A protein surface made of short nonpolar side chains interspersed with polar ones is awkward to grip: a binder must cover the hydrocarbon without burying polar groups that then lack a partner. The site considered here, a largely helical patch on a group-specific protein from Bacillaceae, posed this problem to a 112-residue nanobody. No binding was measured, and every structure and effect described came from computational prediction.

Target sequence: MPNDPRYNQQYPNDTQHTQQAQHPNLRQQQYIPQEPTPQQVQHAVGTNYLYLKDPVLQIVRPWVQYGIQETQHNPIPHAMTELAAIMFLIGKGYDQQLAHYIVESWEKNGQF

Starting nanobody: EVQLVESGGGLVQAGGSLRLSCVASGISISNDDLAWYRQPPGNERDWVATILGVLTAYADSVKGRFTVSRDNAKNTLYLQMNSLEPEDTATYYCWDPDNDIWGQGTLVTVSS

Backbone model:
């Protein structure tokens, strides 16, 4: 069920009609994957990663609230990009406060 | 040959504190994601706390009262439990999801 009109539709036409292996190099090739079906999700992961839900959401939710508050002063794409960049650095292992300061240092006049 | 062994459980009055230890042998846990779960009498195991990389996350019921930590030199995971309540009564287990190994559990009983 595609719901991604902003992404290059040529990639979905080229790859979405064929079976894809789980976790290919698609992330590293800057593709945004098509929305998976429930059957594709069950086949690829089953229940093996359910244990991550609670700890991950506990970490992420406060940052989502931060991002929502940022939309009061900035356009949504900027606030989402800022939030995503902070989360990316945290995922690479940066301390949360340092990650926040790093992304703030990239801004000039409230813009990237 | 690979084991996780919990210790530090016991009987404690409400409002008291306990520190649980989980010692790993046969593997190094210094780079693993690690979790504490608990099983109240007659119930299923519930998530308590996780170390996920450099981050920690807690169930809402224990946040602010419990602290998870790791001592890499001793290959040991800790759970500091403060302000204990009768509903914290459970067998506490440590888990290494990367190796899919559970400890045998340590019983914590909190009395009024």

Residues were numbered sequentially along each chain, not by an antibody scheme. In the starting model, the nanobody's CDR2 lay against target P55, I59, I90, G93 and Q96, and its CDR3 against target Y51. From the framework, W47 rested on target D54 and P55, while D60 and K63 hydrogen-bonded to target Q58. All mutations below were in the binder, and the starting design served as the first lead.

Round 1 combined T50->I in CDR2 with P97->W in CDR3, where the original residues lay on target P55 and Y51, respectively. The variant was predicted to bind less strongly. It could not be docked reliably; losing the compact, rigid proline beside Y51 was one possible cause.

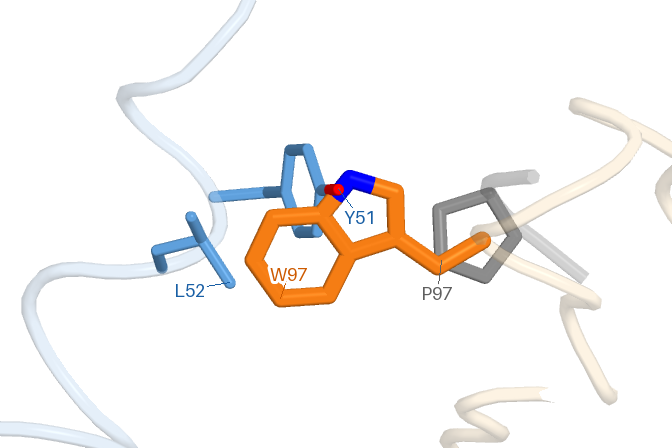
P97->W overlaid on the lead's pose near target Y51 and L52, with the old side chain gray, the new one orange and target residues blue. Each close-up shows one of several predicted models, with close polar atoms joined by dashes; the text goes by what most predictions agree on, which may be fewer bonds.

Round 2 made L52->Y and T56->L in CDR2. Binder L52 had grazed target L52, V56 and I59, and T56 had grazed I59. When the pair was modeled, the complex was destabilized. No dependable pose emerged, which such marginal original contacts did not explain.

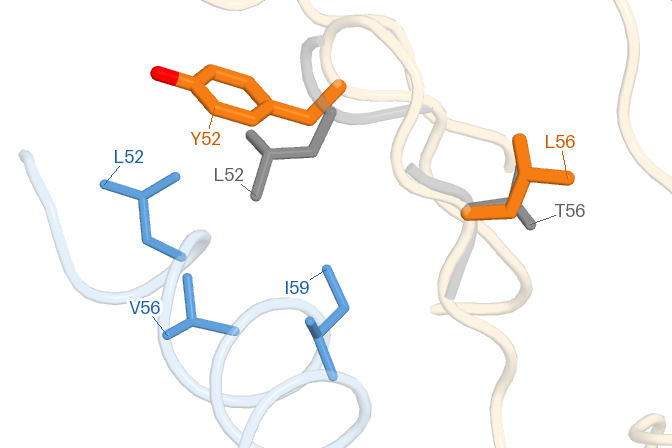
L52->Y and T56->L overlaid on the lead's pose near target L52, V56 and I59.

Round 3 paired L52->I, at the same lightly contacting position, with P97->F, opposite target Y51. The predicted affinity was lower. The binder's placement became uncertain, so there was no sign that an aromatic ring could take over from the proline, although the isoleucine may have contributed.

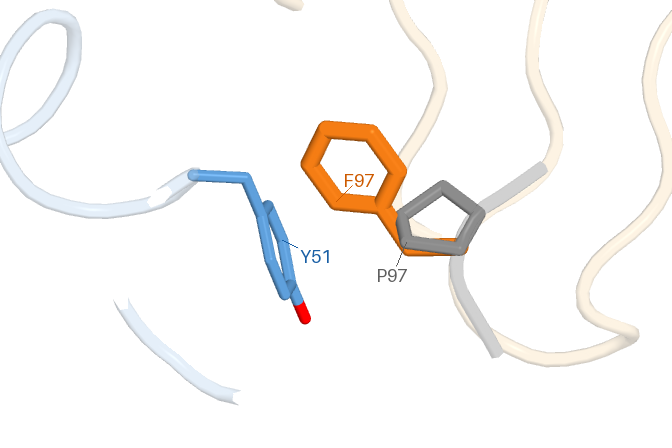
P97->F overlaid on the lead's pose beside target Y51.

Round 4 tested A57->P alone, at a CDR2 alanine that sat on target P55 and I59. The variant was expected to bind about as strongly as the current lead. Proline kept those contacts and reached target Q58, apparently fitting without adding much, and was not retained.

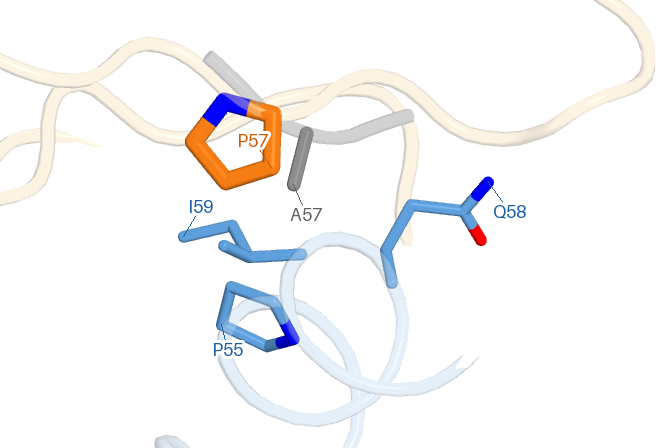
A57->P with target P55, Q58 and I59.

Round 5 introduced L52->D, V54->P, L55->F and W95->M. Binder L52 had been peripheral, whereas V54 lay on target G93, L55 on I59, I90 and Q96, and W95 on Y51. In the model, the complex was destabilized. No clear binding mode remained; a carboxylate facing nonpolar residues and the loss of the indole were both plausible liabilities.

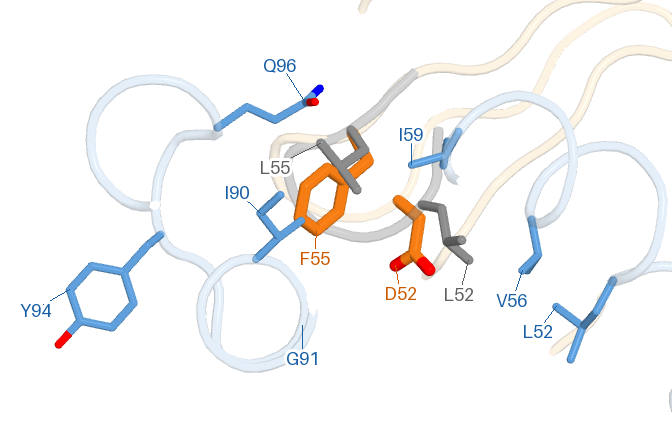
L55->F and L52->D overlaid on the lead's pose near target L52, V56, I59 and I90.

Round 6 made T50->F, L52->Y, V54->K and W95->P, replacing residues that met target P55, the L52/V56/I59 patch, G93 and Y51, respectively. The computed affinity fell. The binder was not placed with confidence, perhaps because CDR2 was crowded or because Y51 lost its broad aromatic partner.

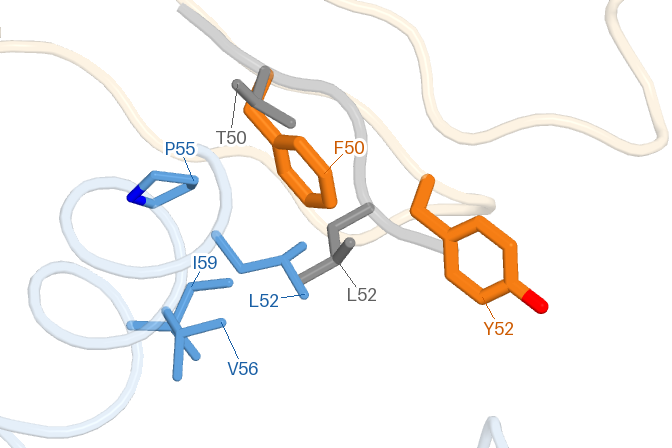
T50->F and L52->Y overlaid on the lead's pose near target L52, P55, V56 and I59.

Round 7 changed CDR2 through V54->S, L55->M, A57->L and Y58->K. The first three original residues covered target G93, I90, I59 and P55 between them, while Y58 only brushed Q58. The variant was predicted to bind less strongly. Without a credible pose, the loss could not be traced to any one mutation.

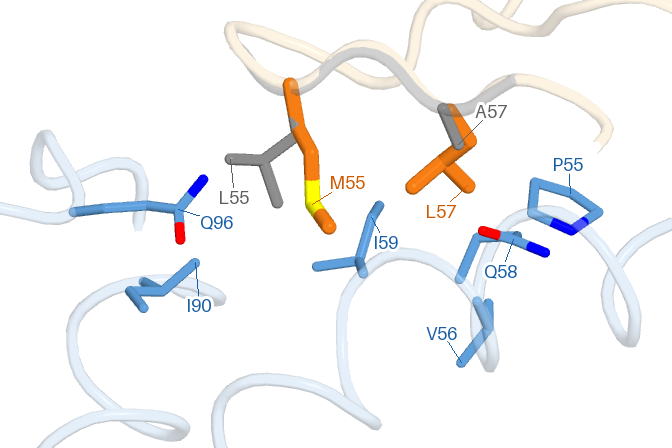
A57->L and L55->M overlaid on the lead's pose near target P55, Q58, I59 and I90.

Round 8 combined V54->I, A57->K, Y58->W and P97->A, at positions facing target G93, P55 and I59, Q58, and Y51, respectively. When these were modeled, the complex was destabilized. Docking was unresolved, possibly because larger CDR2 side chains did not fit this arrangement or because the CDR3 proline was gone.

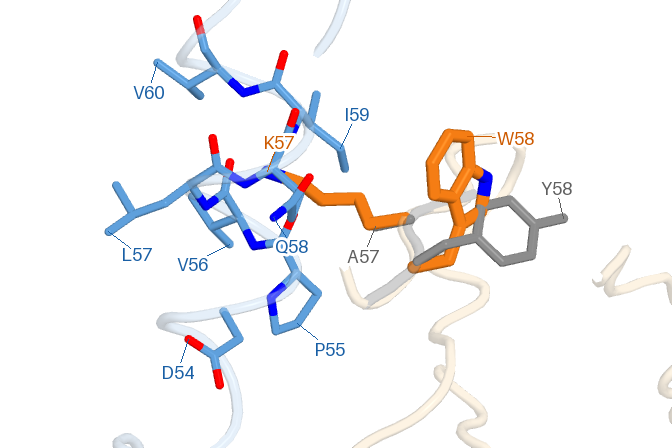
A57->K and Y58->W overlaid on the lead's pose near target P55, Q58 and I59.

Round 9 made T56->V and Y58->T, at residues that only skimmed target I59 and Q58. The predicted affinity was about the same. The replacements made equally faint contacts, suggesting that neither side chain bore much of the interface, and the lead was unchanged.

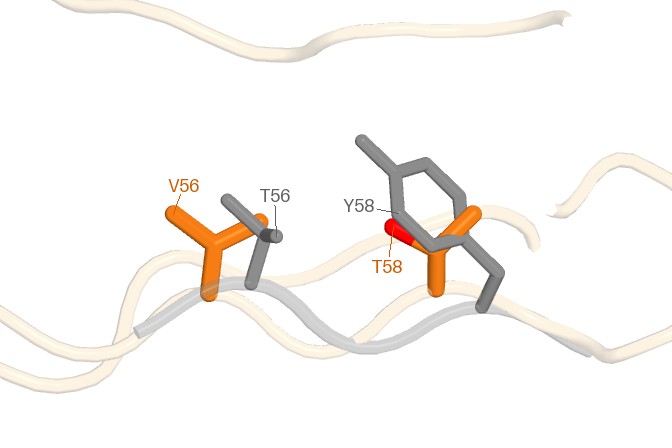
Y58->T and T56->V, with no target residue near enough to draw.

Round 10 paired L55->I with D98->T. Binder L55 had rested on target I59, I90 and Q96, and D98 in CDR3 had no persistent contact. The variant was predicted to bind more strongly and became the current lead. The pose shifted: I55 now lay on target G91, and D33 in CDR1 packed against and hydrogen-bonded to target Y51. T98 still made no lasting contact. The new polar partner for Y51 may have explained the gain, but the two mutations were not tested separately.

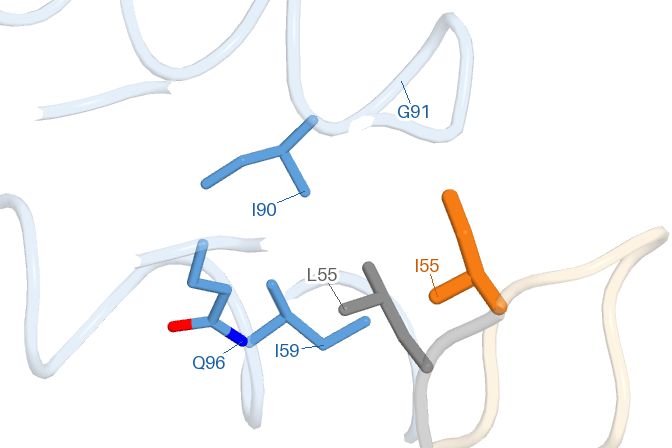
L55->I with target I59, I90, G91 and Q96.

Round 11 applied A57->K alone to this lead, in which the alanine lay on target P55 and I59. The modeled complex was severely destabilized. No reliable pose was found, suggesting that the snug space around the methyl group could not accommodate a long, charged side chain in this arrangement.

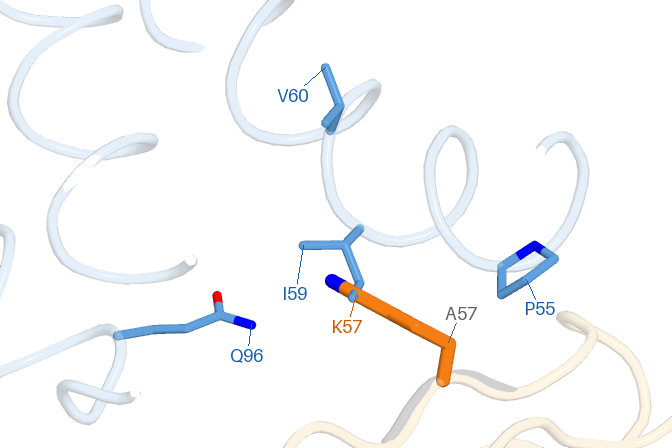
A57->K overlaid on the lead's pose near target P55, I59 and Q96.

Round 12 made T50->M, I55->V, Y58->P and A59->N. Binder T50 had lain on target P55 and I55 on G91; Y58 had brushed Q58, and A59 had no steady partner. The predicted affinity was higher, and all four mutations were carried forward. M50 bridged target Y51 and P55, V55 stayed on G91, and P58 and N59 both grazed target Q58. Binder D60 packed on Q58 and exchanged its earlier hydrogen bond for one involving backbone, while A57 drew away from P55 and I59. Methionine's flexible nonpolar chain plausibly suited the two target rings, though its contribution was not isolated.

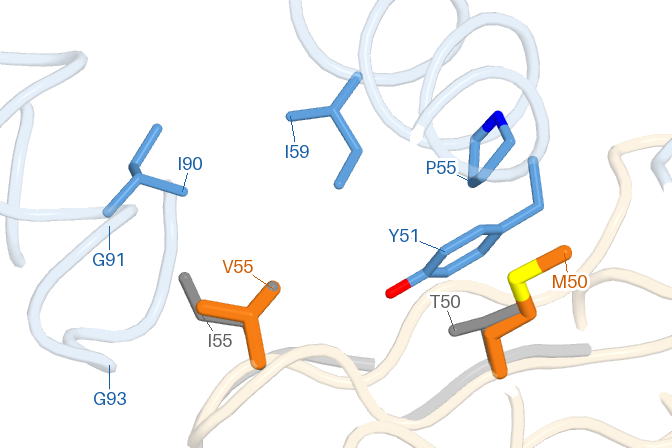
I55->V and T50->M, with the previous binder overlaid on the new pose, near target Y51, P55 and G91.

Round 13 tested A57->K on the current lead, whose alanine now made only slight contact with target P55 and I59. The variant was predicted to bind more strongly and took over as lead. K57 lay along target P55, Q58 and I59 and hydrogen-bonded to Q58. Hydrogen bonds also appeared from binder W47 to target D54 and from N59 to Q58. The mutations of round 12 had probably opened room for lysine's methylenes to cover the nonpolar surface while its amine found a polar partner, which would explain the contrast with round 11.

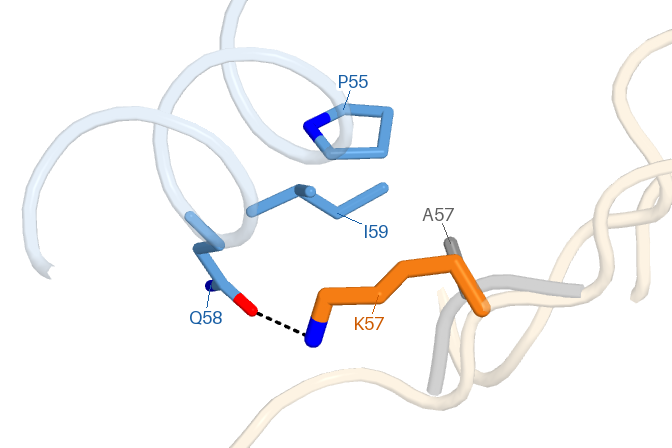
A57->K with target P55, Q58 and I59.

Round 14 introduced D33->E, K57->R, N59->L and W95->Y. Binder D33 and W95 had engaged target Y51, and K57 and N59 had hydrogen-bonded to Q58. The complex was strongly destabilized in the model. No trustworthy pose survived. Although three of the mutations were conservative, the set altered the partners of both Y51 and Q58, whose contacts may have depended on exact length and shape.

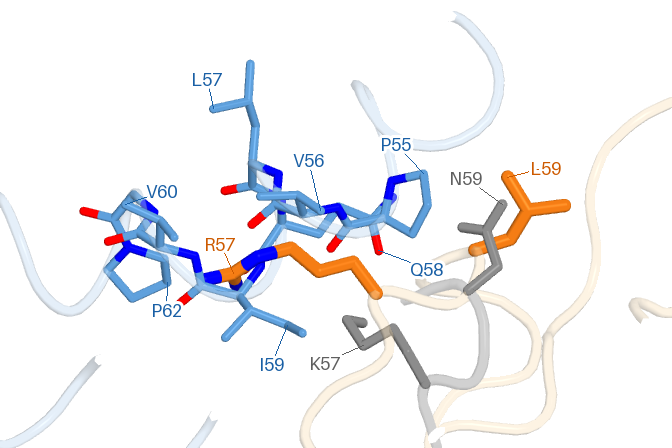
K57->R and N59->L overlaid on the lead's pose near target P55, Q58 and I59.

Round 15 made D33->M and P97->I, at two residues in contact with target Y51. The computed affinity was much lower. The binder no longer settled in a defined position, suggesting that added hydrocarbon could not replace the aspartate's hydrogen bond, the proline's shape, or both.

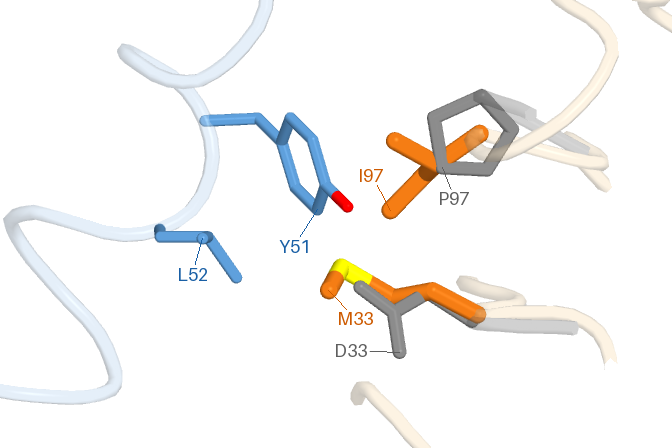
D33->M and P97->I overlaid on the lead's pose near target Y51 and L52.

Round 16 paired S28->T, at a CDR1 residue with no steady contact, with L52->V, whose leucine by now lay on target L52 and P55. The variant was expected to bind about as strongly and was not adopted. T28 stayed clear of the target, and V52 kept target L52 but lost P55, a contact that therefore seemed dispensable.

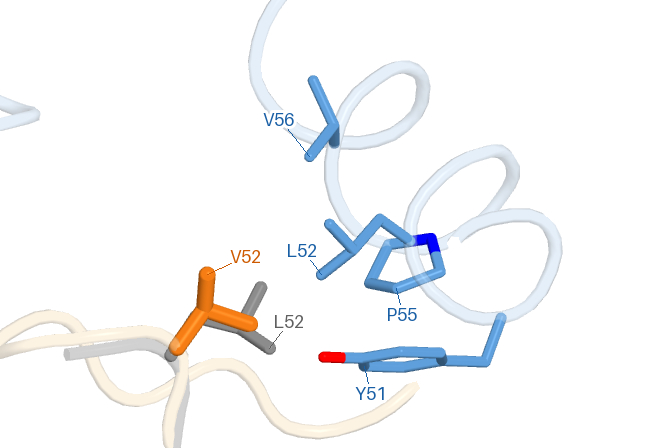
L52->V with target Y51, L52, P55 and V56.

Round 17 combined D33->N, V54->I, K57->P and P97->S. Binder D33 and P97 had flanked target Y51, V54 now rested on K92, and K57 spanned P55, Q58 and I59. When these were modeled, the complex was greatly destabilized. The pose was indeterminate. Proline could not have supplied lysine's hydrogen bond to Q58, and the changes around Y51 may have added to the loss.

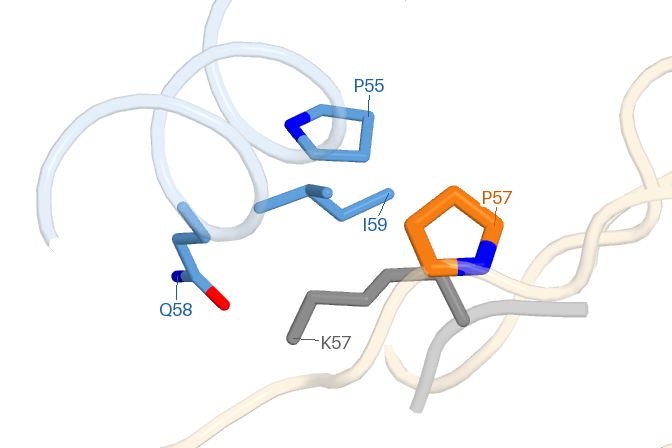
K57->P overlaid on the lead's pose near target P55, Q58 and I59.

Round 18 made D33->L, V55->D, K57->R and P97->E, replacing partners of target Y51 (D33 and P97), G91 (V55) and the surface around Q58 (K57). The predicted affinity dropped sharply. No convincing complex formed, plausibly because carboxylates took the place of nonpolar contacts while a hydrogen-bonding aspartate became nonpolar.

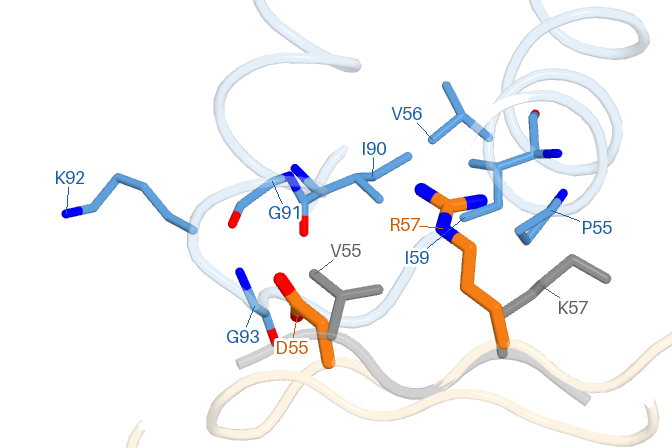
K57->R and V55->D overlaid on the lead's pose near target P55, I59 and G91.

The best design was that of round 13, which differed from the start by T50->M, L55->V, A57->K, Y58->P, A59->N and D98->T. It was predicted to bind far better than the starting nanobody, although its interface was modeled with only moderate confidence.

Final nanobody: EVQLVESGGGLVQAGGSLRLSCVASGISISNDDLAWYRQPPGNERDWVAMILGVVTKPNDSVKGRFTVSRDNAKNTLYLQMNSLEPEDTATYYCWDPTNDIWGQGTLVTVSS

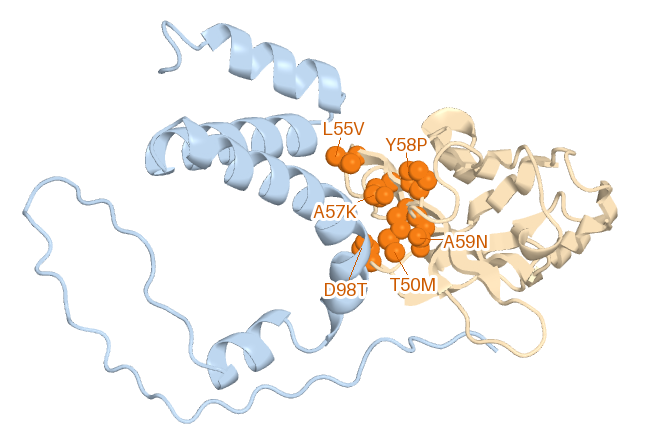
The final complex, with the target pale blue, the binder pale orange and side chains that differ from the start shown as orange spheres.

Overall, the predictions favored a binder anchored at target Y51 and Q58, with nonpolar cover over P55 between them. Y51 was best served by a short hydrogen-bonding side chain at binder position 33 and by the packing of M50, W95 and P97. Q58 took hydrogen bonds from binder K57, N59 and D60, while binder W47 covered target P55 and bonded to D54. Small aliphatic residues at binder positions 54 and 55 suited target K92 and G91, and positions 28, 52, 56 and 58 tolerated at least some substitution.

The predictions argued against replacing binder D33, W95 or P97, enlarging CDR2 with aromatic residues, or placing carboxylates at its nonpolar contacts, although these changes were always tested alongside others. The clearest single-mutation evidence concerned position 57, where lysine was favored only after the surrounding loop had changed and apparently made room for it.